Side-chain choices in a nanobody designed against SixA

The starting design was a nanobody of 119 residues that set its CDR1 and CDR3 loops against a largely helical patch of the phosphohistidine phosphatase SixA. Every structure and binding outcome described here was predicted by computation, and none was measured.

Target sequence: MRLYLVQHGTAVPKDKDPERPLSKAGQTDVSRVASFLGRSGVHVARVLHSGKLRAQETALLLAEVISPGRLVEESAAPIGPNEATDKLIAFIESWPDADTIGDIMVVGHLPFMSKMVSQLVGTEQDTVVVHFQPGTVVALERGENGGGWTISWVMRPELLGG

Starting nanobody: QWQLVESGGGLVQAGGSLRLSCTASGFHIRILVMGWYRQTAGNEREWVAFIDSDGSADYADSVKGRFTISRDNAKNTVYLQMNSLKPEDTAVYYCAAGLSAATGRWFYWGQGTPVTVSS

In silico complex, binder last:
């Protein structure tokens, strides 16, 4: 089973728009990442997001390219910036075989996504393992026999001109 | 939970006008292409009009000059102004939301609003 953890793209400052949609630069960065992932053969069954506009718009841009069914849903588990990670971990670990459900992408925020990565790879949640940039995607694979999680790759928009 | 809800359909005489509305909840239309389709019994859905996120619109030949699509992102709503209606325009009208009109694949569909144009 593969899991993709995403920090939403760059959003407009709150004082410009209280809803904080993606900036034009943020939309461009996420679209470049989506295109690269699509060309690389990355596909997901669904993209979950936090419900914040910036996360929803990030999820839509990614799903357009890499989710054949275009399934975009708000996460039932809380994934806001300062939420505890335990409910999302429990949700992910309750999923049956990946061949039955497919791979999942989750779009959220810092520090939550950093804590998720650290806990899944078996370190303390406040230990930084990945340096996120808005629009970063972290790919994780679960070990055979239901073992721990390992990072397969990290895609930061800076690698694609962002 | 997301929804697209169409309204404004009904019975109208040929030559008349109707204005359809489609309001989104549970998501924002800001970056989306919004579209209208229509369907008659026994046929596939037919494209009517698209409007992209910057307000650029495109129309099927059968409605060009008679129908106008518009959007109001602040109200999370898209409109279809239908003028000079003909009996051939009788259909169920569906709203759709996606990121690309060219693929014909949409994230969200409405339930439809019926329009009947009597002669």
């Amino acid at each position: 089973m593969r899991l993709y953890l995403v920090q939403h793209g760059t959003a407009v400052p709150k004082d410009k728009d209280p809803e904080r949609p993606l900036s034009k630069a943020g939309q461009t960065d996420v679209s470049r990442v989506a295109s690269f992932l699509g060309r690389s053969g990355v596909h997901v069954a669904r993209v979950l997001h936090s419900g914040k506009l910036r996360a929803q718009e990030t999820a839509l841009l990614l799903a357009e390219v890499i989710s054949p069914g275009r399934l975009v849903e708000e996460s039932a588990a809380p994934i806001g910036p300062n939420e505890a990670t335990d409910k999302l971990i429990a949700f992910i670990e309750s999923w049956p075989d990946a061949d039955t459900i497919g791979d999942i992408m989750v779009v959220g925020h810092l520090p939550f996504m950093s804590k998720m990565v650290s806990q899944l790879v078996g370190t303390e949640q406040d230990t930084v393992v990945v340096h996120f940039q808005p629009g970063t995607v972290v790919a994780l694979e679960r070990g055979e026999n239901g073992g721990g999680w390992t990072i397969s790759w990290v895609m930061r928009p800076e690698l694609l001109g962002g | 939970q997301w929804q697209l809800v169409e309204s404004g359909g009904g019975l109208v005489q040929a030559g008349g006008s109707l204005r359809l509305s489609c309001t989104a909840s549970g998501f924002h239309i800001r970056i989306l292409v919004m579209g209208w389709y229509r369907q008659t019994a026994g046929n596939e859905r037919e494209w009517v009009a698209f409007i992209d996120s910057d307000g650029s619109a495109d129309y099927a030949d059968s409605v060009k000059g008679r129908f106008t699509i518009s959007r109001d992102n602040a109200k999370n709503t898209v409109y279809l102004q239908m003028n000079s209606l003909k009996p051939e325009d009788t259909a169920v009208y569906y709203c759709a939301a996606g990121l690309s009109a060219a693929t014909g694949r949409w994230f969200y569909w409405g339930q439809g609003t019926p329009v009947t144009v009597s002669s």

With each chain numbered sequentially, the patch centred on SixA's Leu60 and Leu61, flanked by the acidic Glu57 and Glu64. The binder covered the leucines with Ile31, Leu99 and Phe107. Its Arg30 paired with target Glu57, and its CDR1 backbone hydrogen-bonded to target Gln56. This design was the first reference, meaning the best so far, from which a trial was made and against which it was judged.

Trial 1 made F27Y, at a phenylalanine that only grazed target Gln56. Predicted binding was much weaker, and no reliable pose emerged. The added hydroxyl may have been hard to accommodate.

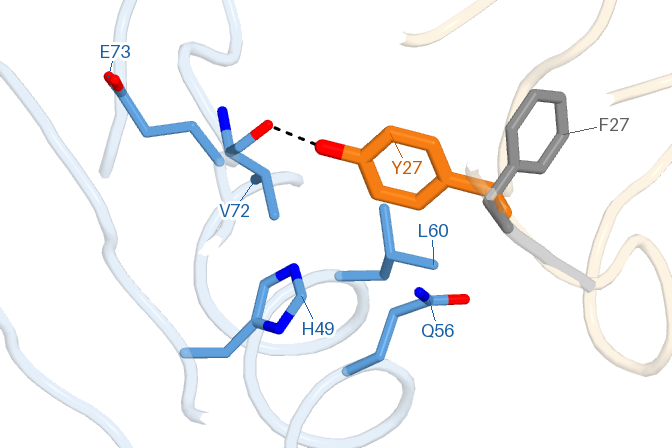
F27Y is shown near target Gln56, Leu60 and Val72, with the old side chain gray, the new one orange and target residues blue. The close-ups each come from a single predicted structure, whose polar contacts are dashed; the text counts only contacts that most of the models share.

Trial 2 combined F27V with L99V, whose leucine lay against target Leu60, Leu61 and Glu64. The modelled interface improved, and this design became the reference. Binder Val27 now rested on target Leu60, while Val99 kept Leu60 and Glu64; binder Phe107 lost contact with target Val72. A compact side chain seemed to fit better at position 27, though this trial alone could not divide the credit.

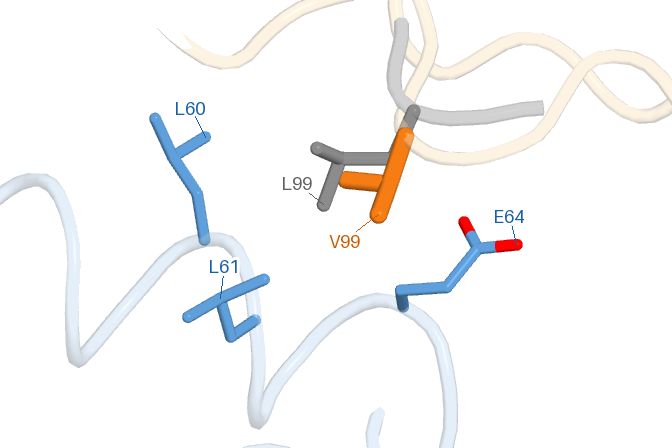
L99V is shown with target Leu60, Leu61 and Glu64.

Trial 3, H28M, replaced a histidine that leaned on target Leu53 and hydrogen-bonded through its backbone to Gln56. By the model, the variant was far less likely to bind. It could not be placed with confidence, perhaps because this edge of the site favored a side chain with a polar end.

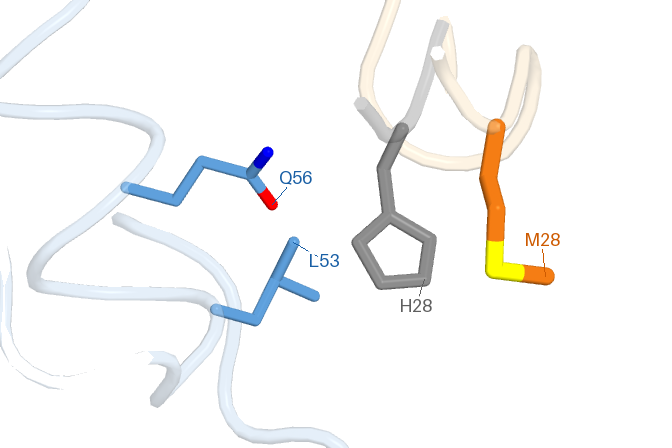
H28M is shown with target Leu53 and Gln56.

Trial 4 made V27F, exchanging the valine on target Leu60 for the original residue. Predicted binding was weaker. Binder Phe27 again only brushed target Gln56, and gains elsewhere, including binder Tyr108 on target Leu60, did not compensate. This isolated a benefit of valine at position 27, probably its closer fit against the leucine.

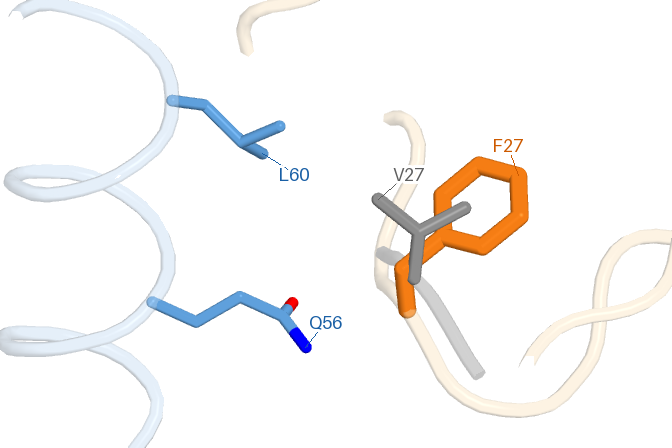
V27F is shown with target Gln56 and Leu60.

Trial 5 paired G26H with Y108S. The glycine backbone bonded to target Gln56, and the tyrosine lightly touched target Arg70 and Val72. The pair was predicted to diminish binding. Binder His26 kept the hydrogen bond and Ser108 made no lasting contact, small changes that did not reveal which substitution was responsible.

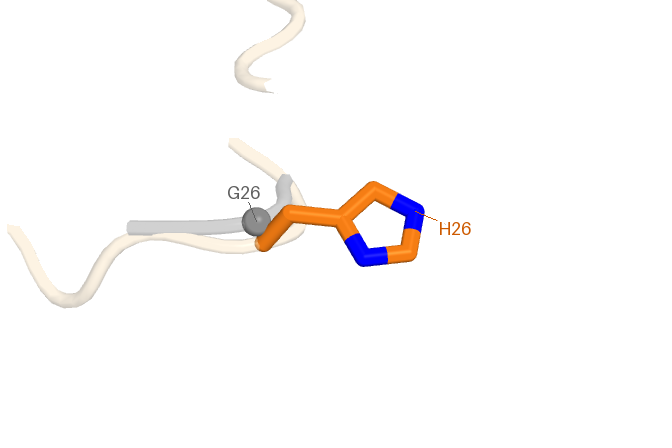
G26H is shown, with no target residue near enough to draw.

Trial 6, V99K, changed the valine lying against target Leu60 and Glu64. The modelled interface deteriorated sharply, leaving no dependable pose. Although lysine could in principle pair with the glutamate, a long, charged side chain was probably poor cover for the leucine.

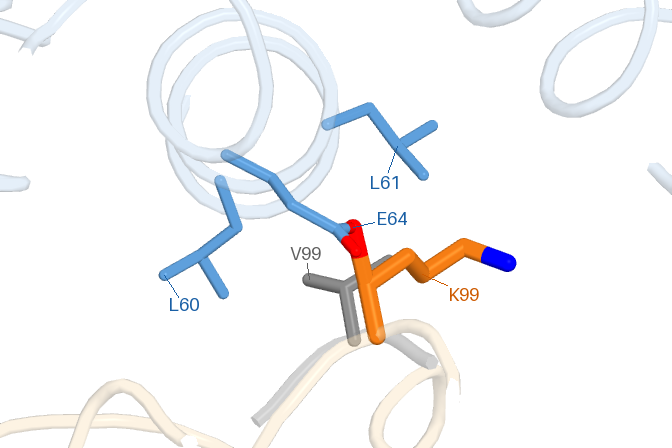
V99K is shown with target Leu60, Leu61 and Glu64.

Trial 7 joined F107I and Y108F. Binder Phe107 spanned target Leu60, Ala63, Glu64 and Arg70, whereas Tyr108 was peripheral. Predicted binding was far weaker. Ile107 retained only target Arg70 and Phe108 had no stable contact, although binder Trp2 reached target Val72. Losing the broad ring at 107 was the likelier cause, but neither substitution was tested alone.

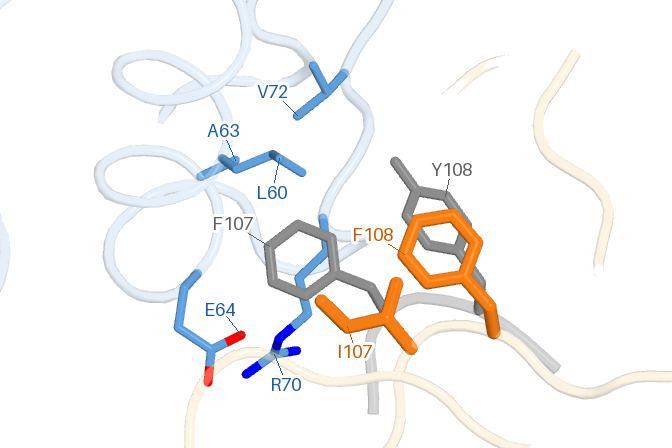
F107I and Y108F are shown with target Leu60, Ala63, Glu64, Arg70 and Val72.

Trial 8 returned to the valine on target Leu60 and Glu64 with V99R. The model made this design much less likely to bind. The arginine formed a salt bridge with Glu64 but no longer covered Leu60. Together with the lysine result, this suggested that nonpolar packing mattered more here than a charge pair, which must compete with water.

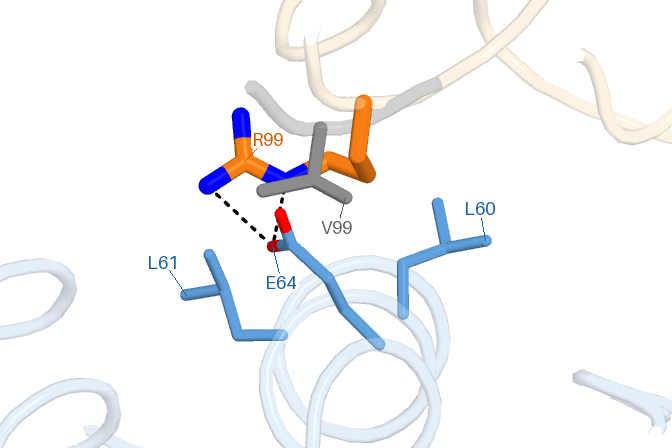
V99R is shown with target Leu60, Leu61 and Glu64.

Trial 9, R30G, concerned an arginine that lay on target Pro21, hydrogen-bonded to the Leu22 backbone and formed a salt bridge with Glu57. The substitution was predicted to diminish binding greatly. Glycine kept none of these contacts, and binder Val27 left target Leu60, although binder Thr103 gained a hydrogen bond to target Glu64. The arginine appeared to anchor the loop.

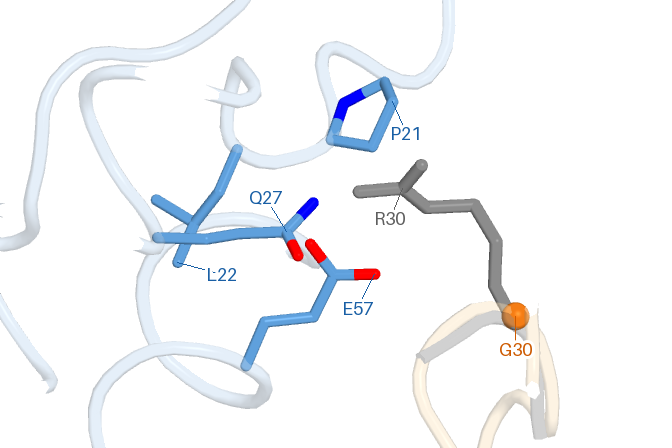
R30G is shown with target Pro21, Leu22, Gln27 and Glu57.

Trial 10 applied I31S to the isoleucine nestled against target Glu57, Leu60 and Leu61. Predicted binding was much weaker, with no trustworthy pose. A small, polar serine presumably could not replace the hydrocarbon covering the two leucines.

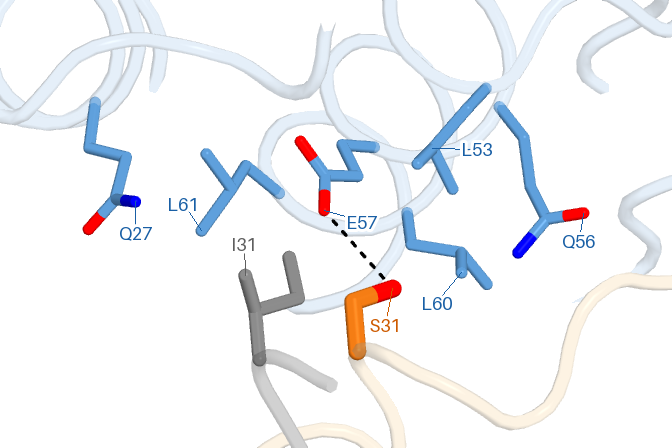
I31S is shown with nearby target residues, including Glu57, Leu60 and Leu61.

Trial 11 made H28R, at the histidine contacting target Leu53 and Gln56. This was predicted to boost binding, and the design became the reference, carrying F27V, H28R and L99V. The arginine preserved both contacts and added a salt bridge to target Glu19. Its long stem probably served for packing while its tip reached the acid, a pairing unavailable to methionine.

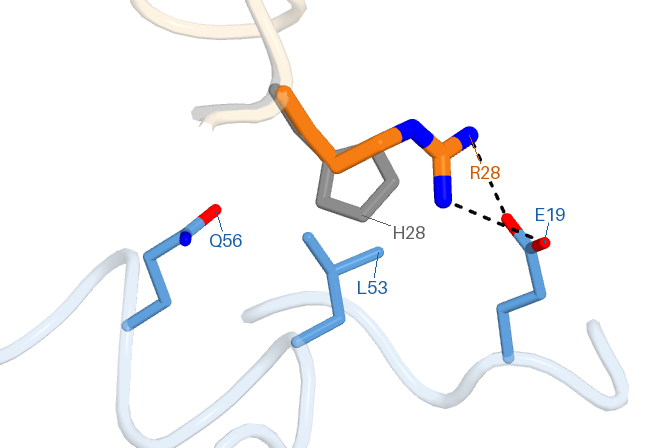
H28R is shown with target Glu19, Leu53 and Gln56.

Trial 12, R30Q, altered the arginine engaging target Pro21, Leu22 and Glu57. The modelled interface deteriorated badly. Glutamine still touched Pro21 and hydrogen-bonded to Glu57, but lacked the salt bridge and the Leu22 bond. Binder Val27 and Ile31 both left target Leu60, and binder Arg28 lost its bond to target Gln56. New contacts, from Arg28 to target Asp17 and Ile31 to target Gln27, suggested that the loop had slipped.

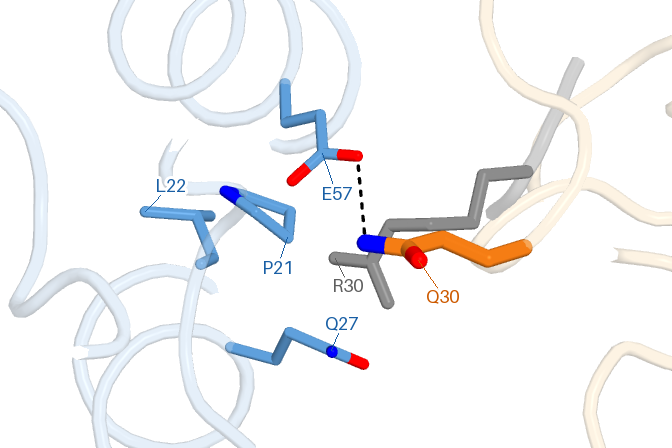
R30Q is shown with target Pro21, Leu22, Gln27 and Glu57.

Trial 13 made I31L, at the isoleucine on target Glu57, Leu60 and Leu61. By the model, binding became far less likely. The leucine kept Glu57 and Leu61 but traded Leu60 for target Gln27. Since the two side chains are isomers, the position of the branch probably mattered as well as hydrophobicity.

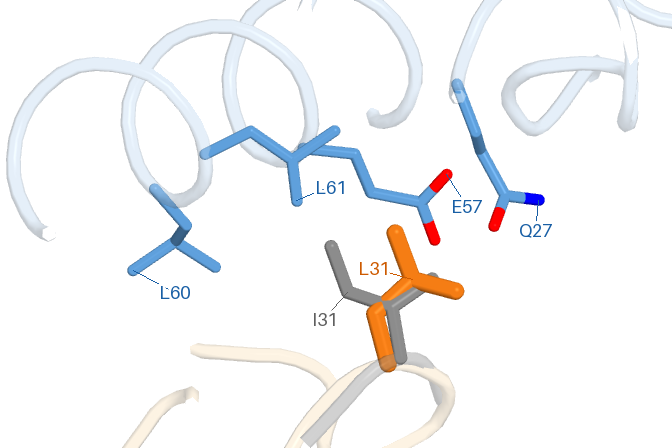
I31L is shown with target Gln27, Glu57, Leu60 and Leu61.

Trial 14 combined I31F, at that same isoleucine, with A102K, at an alanine with no persistent target contact. Predicted binding was far weaker, and the pose was uncertain. The ring may have been too bulky for position 31, but an effect of the lysine could not be excluded.

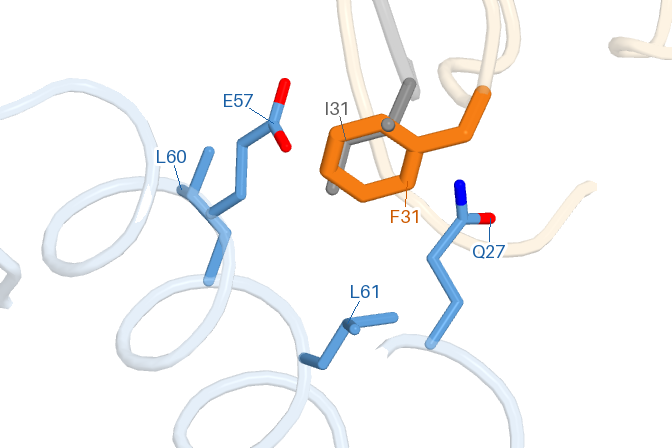
I31F is shown with target Gln27, Glu57, Leu60 and Leu61.

Trial 15 repeated R30G, now with binder Arg28 present, at the arginine contacting target Pro21, Leu22 and Glu57. Again the modelled interface deteriorated greatly. Glycine held no steady contact, and its neighbors rearranged as they had with glutamine. A second arginine nearby apparently could not take over the anchoring role.

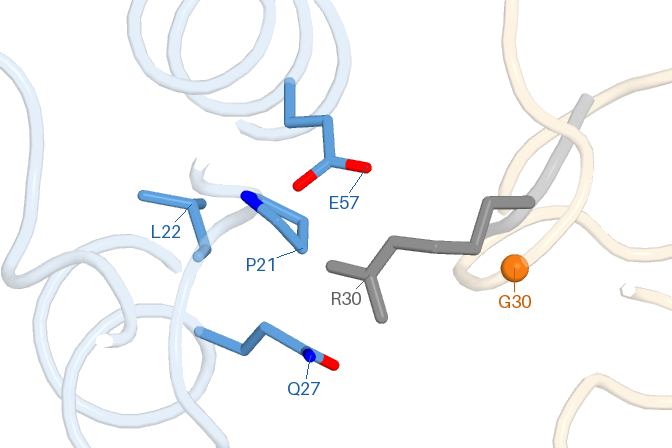
R30G is shown beside target Pro21, Leu22, Gln27 and Glu57.

Trial 16 paired R30S, at the same position, with R105D, at an arginine that lay against target Arg70 despite their like charges. The pair was predicted to diminish binding severely, and no convincing pose was found. Aspartate might have suited Arg70, but the other trials suggested that losing binder Arg30 was enough to mask any benefit.

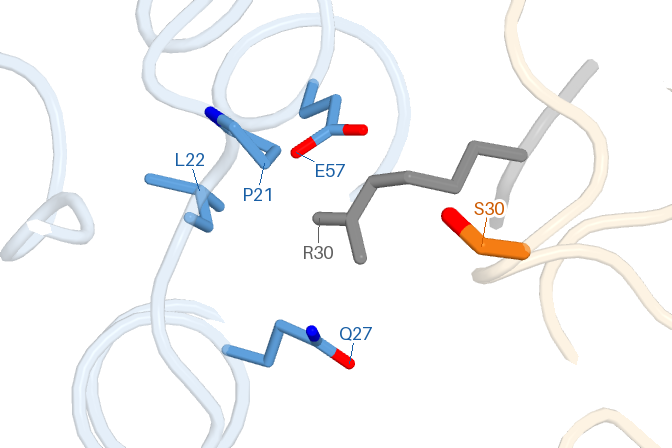
R30S is shown with target Pro21, Leu22, Gln27 and Glu57.

Trial 17, L32I, changed a leucine that only skimmed target Leu60. Predicted binding was much weaker. The isoleucine touched just as lightly, so its own contacts did not explain the result. Binder Ile31, however, lost its hold on Leu60, hinting that position 32 helped to orient its neighbor.

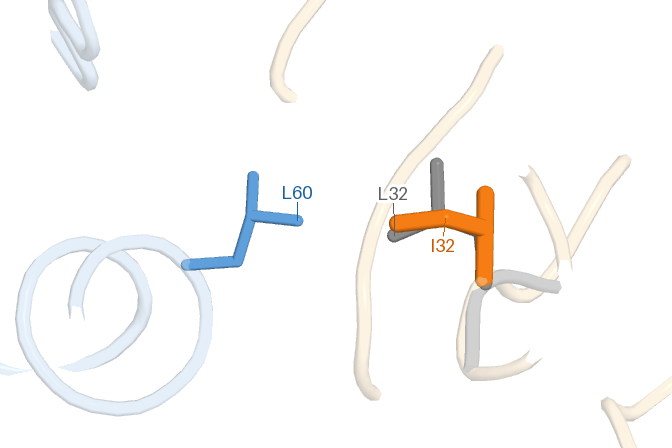
L32I is shown with target Leu60.

The best design overall was that of trial 11, with F27V, H28R and L99V. By the model, it was far more likely to bind than the starting design, and its interface was confidently predicted.

Final nanobody: QWQLVESGGGLVQAGGSLRLSCTASGVRIRILVMGWYRQTAGNEREWVAFIDSDGSADYADSVKGRFTISRDNAKNTVYLQMNSLKPEDTAVYYCAAGVSAATGRWFYWGQGTPVTVSS

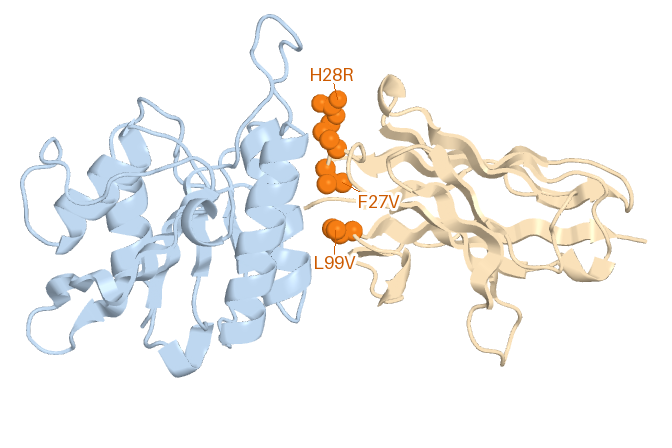
The final complex is shown with SixA pale blue, the binder pale orange and the side chains changed by F27V, H28R and L99V as orange spheres.

The predictions favored a binder that surrounded SixA's Leu60 with closely fitting nonpolar side chains: valine at 27, isoleucine at 31, a compact residue such as valine at 99 and, probably, the phenylalanine ring at 107. Beside this core they favored two arginines, Arg30 reaching target Glu57 and the Leu22 backbone, and Arg28 lying on target Leu53 while pairing with Glu19. The binder backbone at 26 and 28 held target Gln56.

The predictions disfavored aromatic rings at 27, methionine at 28, positive charge at 99 and every tested replacement of Arg30. Even exchanges between leucine and isoleucine at 31 and 32 were costly. A new salt bridge was favored where it added to the existing packing, but did not make up for uncovering target Leu60.